User: The target is a DUF4268 domain-containing protein from Flavobacteriales.

Target sequence: MYQYYFRPGYQSEELLIDVFGGAEKESFFPDFMEAIKEINPKMIDILDLWMNDEVLMTIDSDAGTFTVSKDIWGFAFIMADNNQEGLHRINSILEKAQQFEKVDVDFENYK

Starting binder: SERLERIRKFFSGRRKRFVLRFDEEMDILFDRLEKAESDEEIEEVLDEMIEFLRENLSEEKVEKILEKAGL

Backbone model:
Amino acid sequence: MYQYYFRPGYQSEELLIDVFGGAEKESFFPDFMEAIKEINPKMIDILDLWMNDEVLMTIDSDAGTFTVSKDIWGFAFIMADNNQEGLHRINSILEKAQQFEKVDVDFENYK
Amino acid sequence: SERLERIRKFFSGRRKRFVLRFDEEMDILFDRLEKAESDEEIEEVLDEMIEFLRENLSEEKVEKILEKAGL
């Protein structure tokens, strides 16, 4: 079970998907890709940011391009430059996915 | 000290990710950490950052962060 927020970034109007629970598991990325398979996601780039203990994956899909970043202590973020509609679509898919649990937040907490 | 400077760099280099995960209070703590001029000031801010992390993360995640930071 993965828990996430769909929320703005801190002091930003841009939304992101903040996977705050379960993302440290090795199954996270395969399970995420399976959950969103209806948009035909394809990893087109992977950057090992080893100095920061972080991996950044760029994914192309029918919902556009987005990134997934993950670190060793289990912070994972799904973000998209100039593709907020794609993030909304991904959130809608995750709301129906059995392995993902959306936790509602007040966007005013991020202003 | 060299140790405290290394720990300060560990957190500062990851500031963006911590601020993405946490709120304004963490951002303020990072400002104080970066402006600290003595070992005592650095230790005080680090203690407050660690307390904040313990209030907002599982013990397992906090232990992982502290181990990697050299604490």

Expert: All structures and binding effects discussed here are computed predictions rather than measurements.

User: The binder's E24 rests against the target's Y10. What does E24D do?

Expert: Predicted binding is essentially unchanged. The shorter side chain trades that contact for a hydrogen bond to the target's Q11, apparently an even exchange. The starting design remains the current lead.

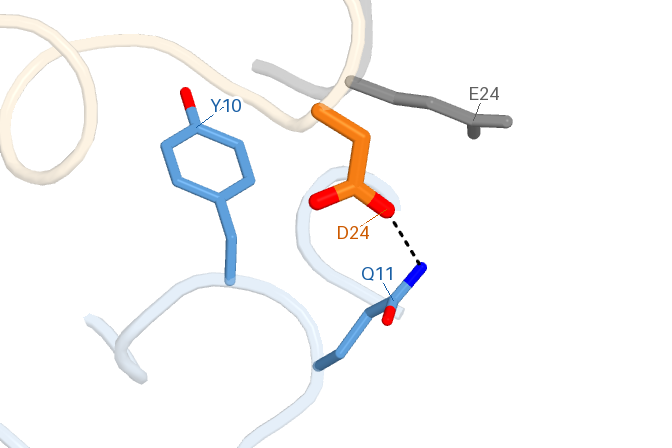
E24D near the target's Y10 and Q11, with the old side chain gray, the new one orange and target residues blue. Dashes in these pictures mark polar contacts in a single prediction; the text follows the consensus of the predictions, so the two can differ.

User: What about R21Y+K68Q? The binder's R21 forms a salt bridge with the target's D18 and lies against F20, F75 and F77, while its K68 pairs with the target's D53 and touches W73.

Expert: This variant is a poorer predicted binder and is dropped. It has no reliable placement on the target. Losing two salt bridges may be the cause, but the substitutions cannot be judged separately.

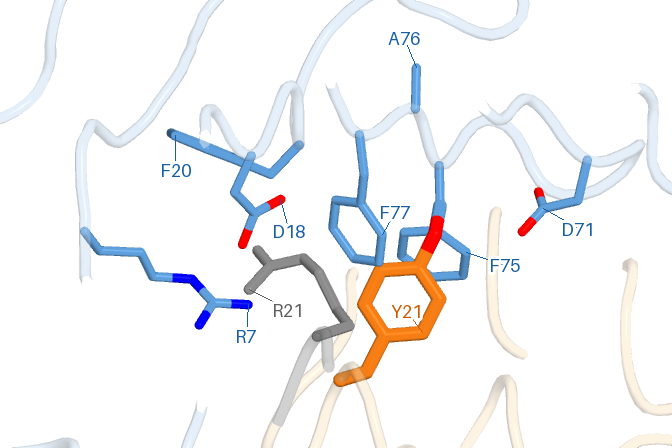
R21Y with the target's D18, F20, F75 and F77.

User: The binder's R17 forms salt bridges with the target's E54 and D71, hydrogen-bonds to S69 and the F75 backbone, and packs against F77. How does R17W+E24W fare, given that it also replaces the glutamate beside the target's Y10?

Expert: Predicted binding is weaker, with an uncertain pose, so neither substitution stays. Tryptophan probably cannot replace arginine's network of polar bonds, though position 24 could also contribute.

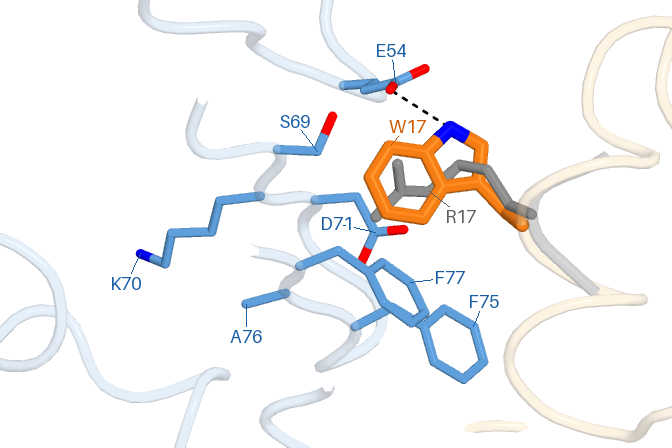
R17W among the target's E54, S69, D71 and F75.

User: And R17E alone, within that same network?

Expert: The predicted effect is negative, and the binder finds no convincing pose. Glutamate would bring a negative charge toward the target's E54 and D71, likely turning attraction into repulsion. R17 is retained.

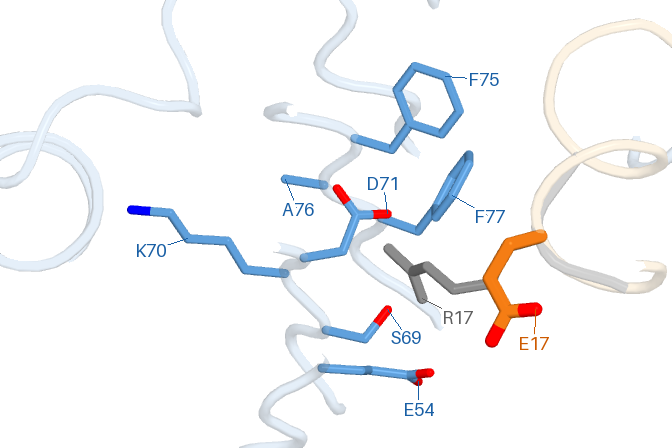
R17E, laid onto the earlier design's pose, near the target's E54, S69 and D71.

User: K68Y replaces the binder lysine that pairs with the target's D53 and touches W73. What happens?

Expert: Predicted binding is stronger, and this becomes the current lead. Y68 packs against the target's I72 and W73, suggesting that a ring on this hydrophobic patch is worth more than the salt bridge. Elsewhere, the binder's D23 gains contacts with the target's R7 and Y110, and its D27 hydrogen-bonds to Y10, while its R14 leaves N52.

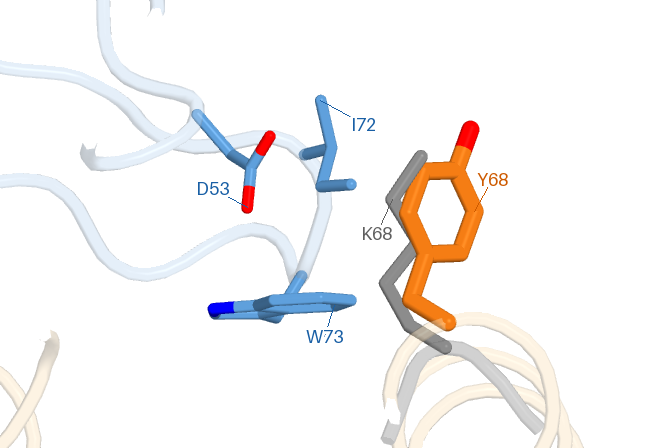
K68Y beside the target's D53, I72 and W73.

User: The binder's R14 bonds to the target's D53 and M51 backbone. Its L20 lies against the target's L16, F77 and M79, with a backbone hydrogen bond to R7. What comes of R14Y+L20W?

Expert: It is expected to be a much weaker binder and is set aside. With no trustworthy pose, the cause is open: tyrosine gives up a salt bridge, and tryptophan may be too bulky for the leucine's site.

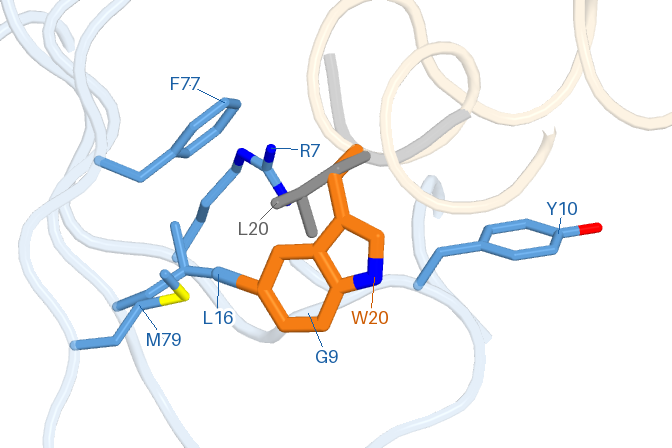
L20W near the target's R7, L16, F77 and M79.

User: How about L20M+E24V, changing that same leucine and the glutamate that touches the target's Y10?

Expert: Predicted binding is weaker, the placement is unresolved, and the current lead stands. Methionine is hydrophobic too, so the site may prefer leucine's branched shape. Valine, which suits helices less well than glutamate, could equally be responsible.

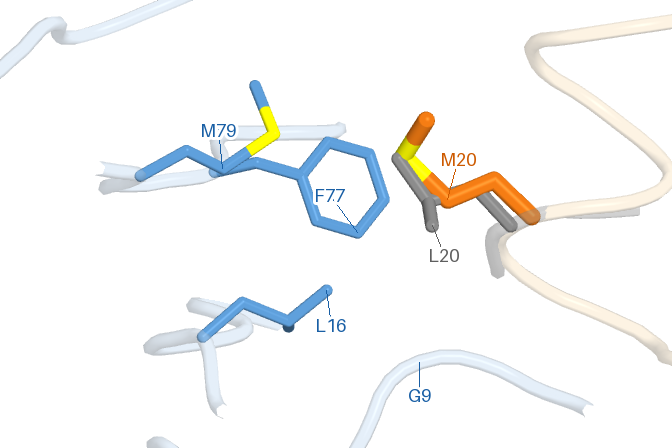
L20M beside the target's L16, F77 and M79.

User: R17M+L20Q alters the binder's contacts with both the target's E54 and D71 and its L16, F77 and M79. What is the result?

Expert: The predicted effect is strongly negative, with no dependable pose, so both are discarded. The chemistry looks mismatched twice: an uncharged chain faces acids, and a polar amide faces a hydrophobic patch.

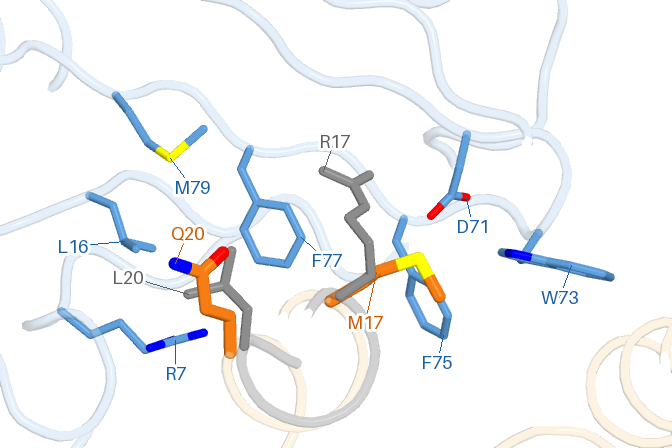
R17M+L20Q with the target's L16, D71, F75, F77 and M79.

User: The binder's E25, in helix 2, makes no lasting contact with the target. What does E25P do?

Expert: Predicted binding stays about level, and the substitution is not adopted. P25 also stays clear of the target. Proline is often tolerated near the start of a helix, which may explain the lack of a penalty.

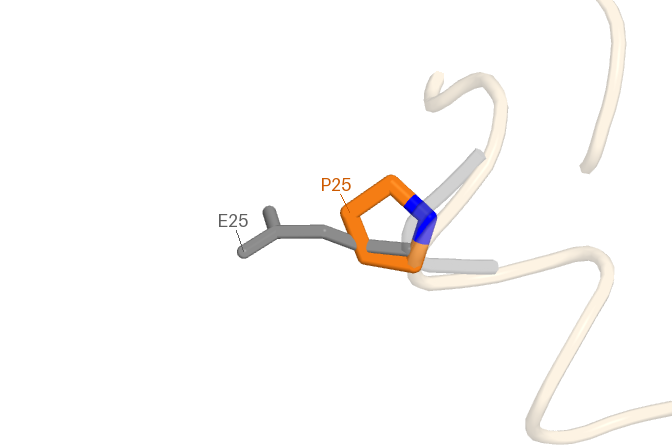
E25P, with no target residue close enough to be drawn.

User: D23, in a binder loop, forms a salt bridge with the target's R7 and touches Y10 and Y110. What about D23G?

Expert: The variant is a better predicted binder and takes over as the current lead. G23 only grazes the target's Y10, and the binder's V19, E24 and D27 lose contacts with that ring. Meanwhile the binder's R21 gains a backbone hydrogen bond to it, and R14 returns to the target's N52. These contacts do not readily explain the gain; glycine may let the loop turn more comfortably.

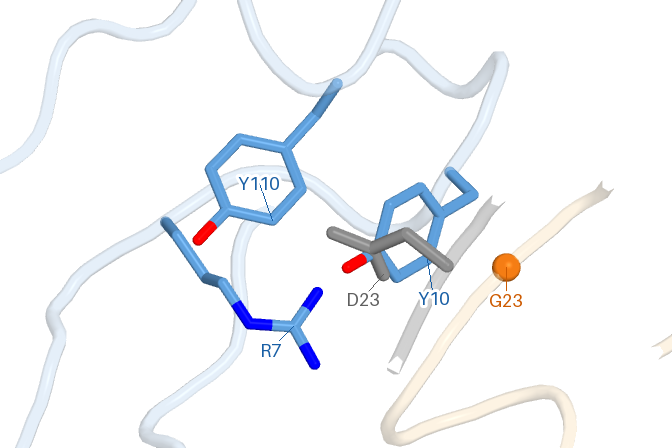
D23G near the target's R7, Y10 and Y110.

User: The backbone of the binder's G13 hydrogen-bonds to the target's N52, while its E60 has no stable contact. How does G13R+E60D do?

Expert: Predicted binding is stronger, so both enter the current lead. R13 lies against the target's M51 and N52, D60 stays off the interface, and the binder's K61 now reaches the target's W73. Added packing and a steadier helix without glycine are plausible reasons, though neither substitution is isolated.

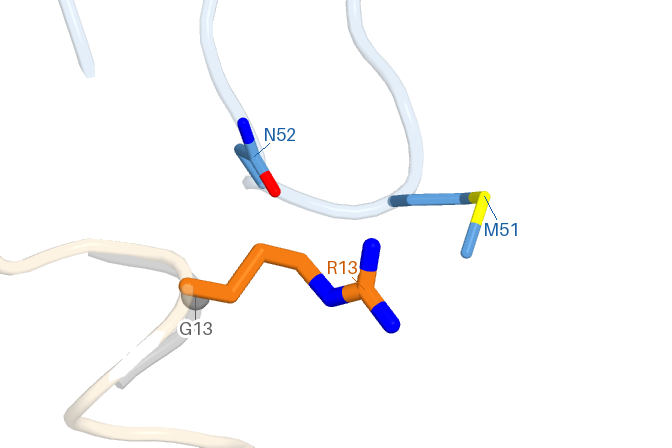
G13R beside the target's M51 and N52.

User: The binder's E25 still has no regular partner on the target. What does E25P do in this background?

Expert: Again predicted binding hardly moves. The proline makes no persistent contact, consistent with a position outside the interface, and E25 stays.

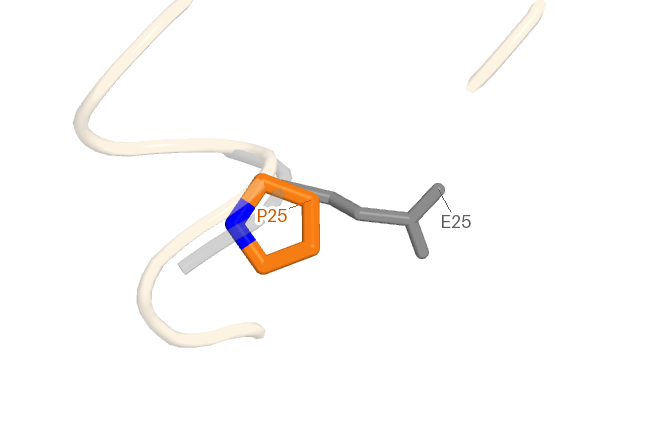
E25P in the updated binder, with no target residue near enough to show.

User: And F18Y+G23S? The binder's F18 packs against the target's F75, and its G23 just brushes Y10.

Expert: This is a far poorer predicted binder and is not carried forward. Y18 loses steady contact with the target, and the binder's K64 stops packing against the target's I72. S23 does settle against the target's Y10, and the binder's E24 bonds to Q11. The added hydroxyl at 18 may disrupt a nonpolar fit, or the loop may miss glycine's freedom.

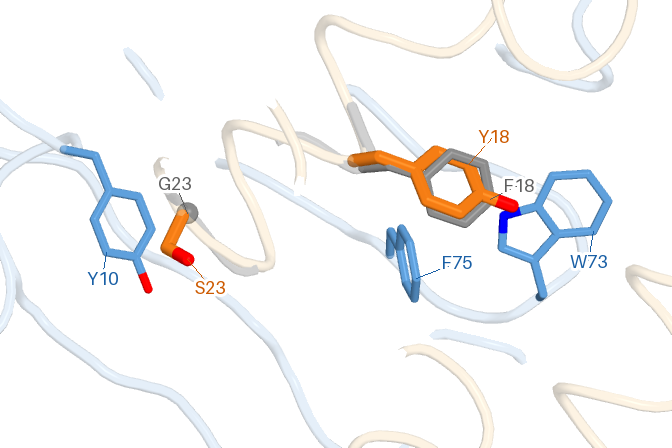
F18Y+G23S with the target's Y10, W73 and F75.

User: The binder's R17 still bonds to the target's E54, D71, S69 and F75. What does R17E do to the current lead?

Expert: Predicted binding is much weaker, and no clear pose emerges. Charge repulsion is again the likely reason, and the accumulated substitutions do not compensate. The arginine stays.

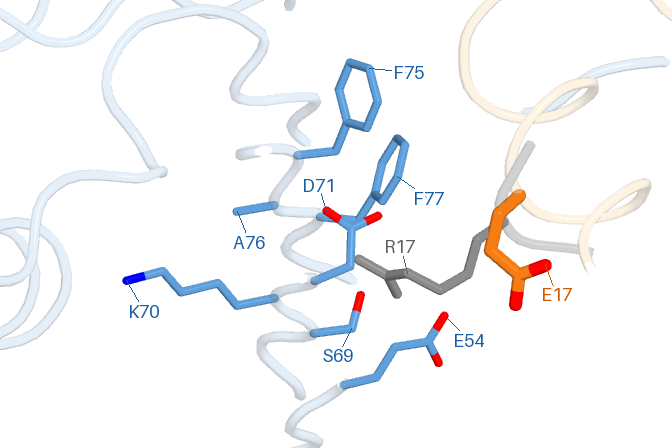
R17E near the target's E54, S69, D71 and F75.

User: The binder's E24 now only skims the target's Q11. Its K61 touches the target's W73 and forms a salt bridge with the target's own E24. What about E24K+K61V in the binder?

Expert: The predicted effect is positive, making this the current lead. K24 hydrogen-bonds to the backbone of the target's E108 and makes a backbone-to-backbone bond with N109, while V61 has only glancing contact with W73. The binder's R21 gains a backbone bond to the target's Y110, and its V19 and D27 return to Y10, although its R13 and R14 lose some contacts around M51 and N52. Gripping the target's C-terminal end may explain the gain, but the credit belongs to the pair.

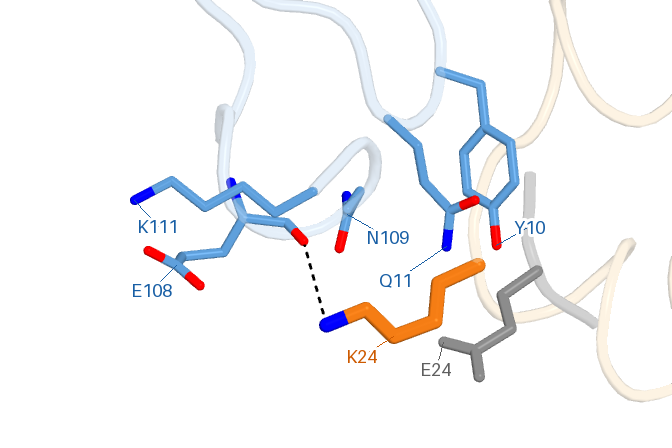
E24K near the target's Q11, E108 and N109.

User: What does R17Y+R21K do? The binder's R17 holds its polar network, and its R21 lies against the target's D18, F20 and F75, with that backbone bond to Y110.

Expert: The variant is expected to be a far weaker binder and is dropped. Its position on the target is uncertain. Tyrosine cannot form R17's salt bridges, and lysine keeps R21's charge but lacks its flat guanidinium group, so either could matter.

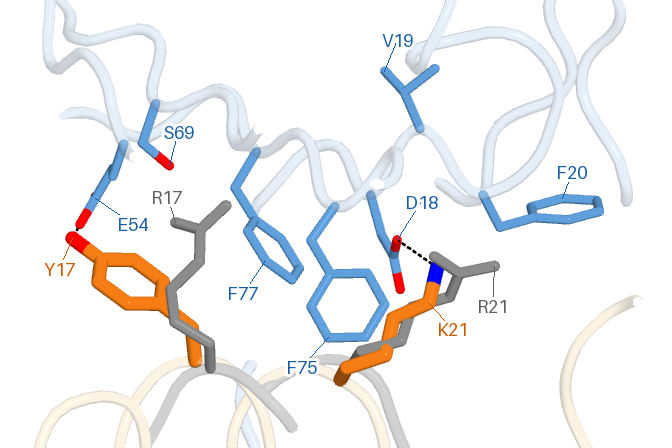
R17Y+R21K with the target's D18, F20, E54, S69 and F75.

User: And R17E+F22L, changing the arginine between the target's E54 and D71 and the binder ring that rests on the target's F75?

Expert: Predicted binding is much weaker, without a credible pose, so the current lead holds. R17E alone already does comparable harm, so this says little about F22L.

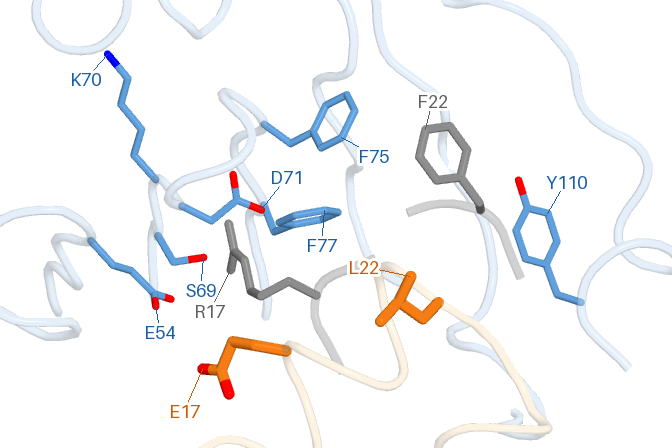
R17E+F22L with the target's E54, D71, F75 and Y110.

User: Which design is best overall?

Expert: The one carrying G13R+D23G+E24K+E60D+K61V+K68Y. It is a far better predicted binder than the start, and its interface is modelled with confidence.

Final binder: SERLERIRKFFSRRRKRFVLRFGKEMDILFDRLEKAESDEEIEEVLDEMIEFLRENLSEDVVEKILEYAGL

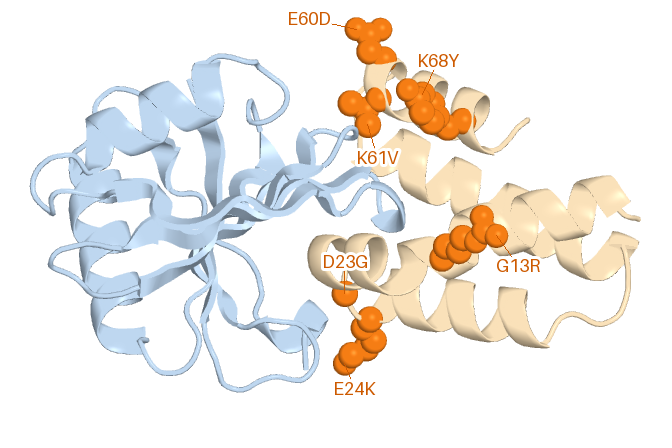
The final complex, with the target pale blue, the binder pale orange and side chains that differ from the start as orange spheres.

User: What does this target want from a binder?

Expert: The predictions favor arginine at binder position 17, meeting the target's E54, D71 and S69. Every variant replacing it is a poorer predicted binder, and an acid there is the clearest thing to avoid.

They also favor hydrophobic coverage. The binder's F18, F22 and L57 meet the target's F75, while its F10, K64 and I65 meet W73, where tyrosine at 68 outperforms lysine. The binder's L20 fits against the target's L16 and F77, its R21 lies along D18 and F20, and its R14 pairs with D53. Keeping F18, L20, R21 and R14 looks prudent, though their replacements come only in pairs.

At the edges, the predictions favor glycine at binder position 23 and, each with an accompanying substitution, arginine at 13 and lysine at 24. A lost peripheral salt bridge can be tolerated, but the central one at 17 and the hydrophobic packing around it appear worth protecting.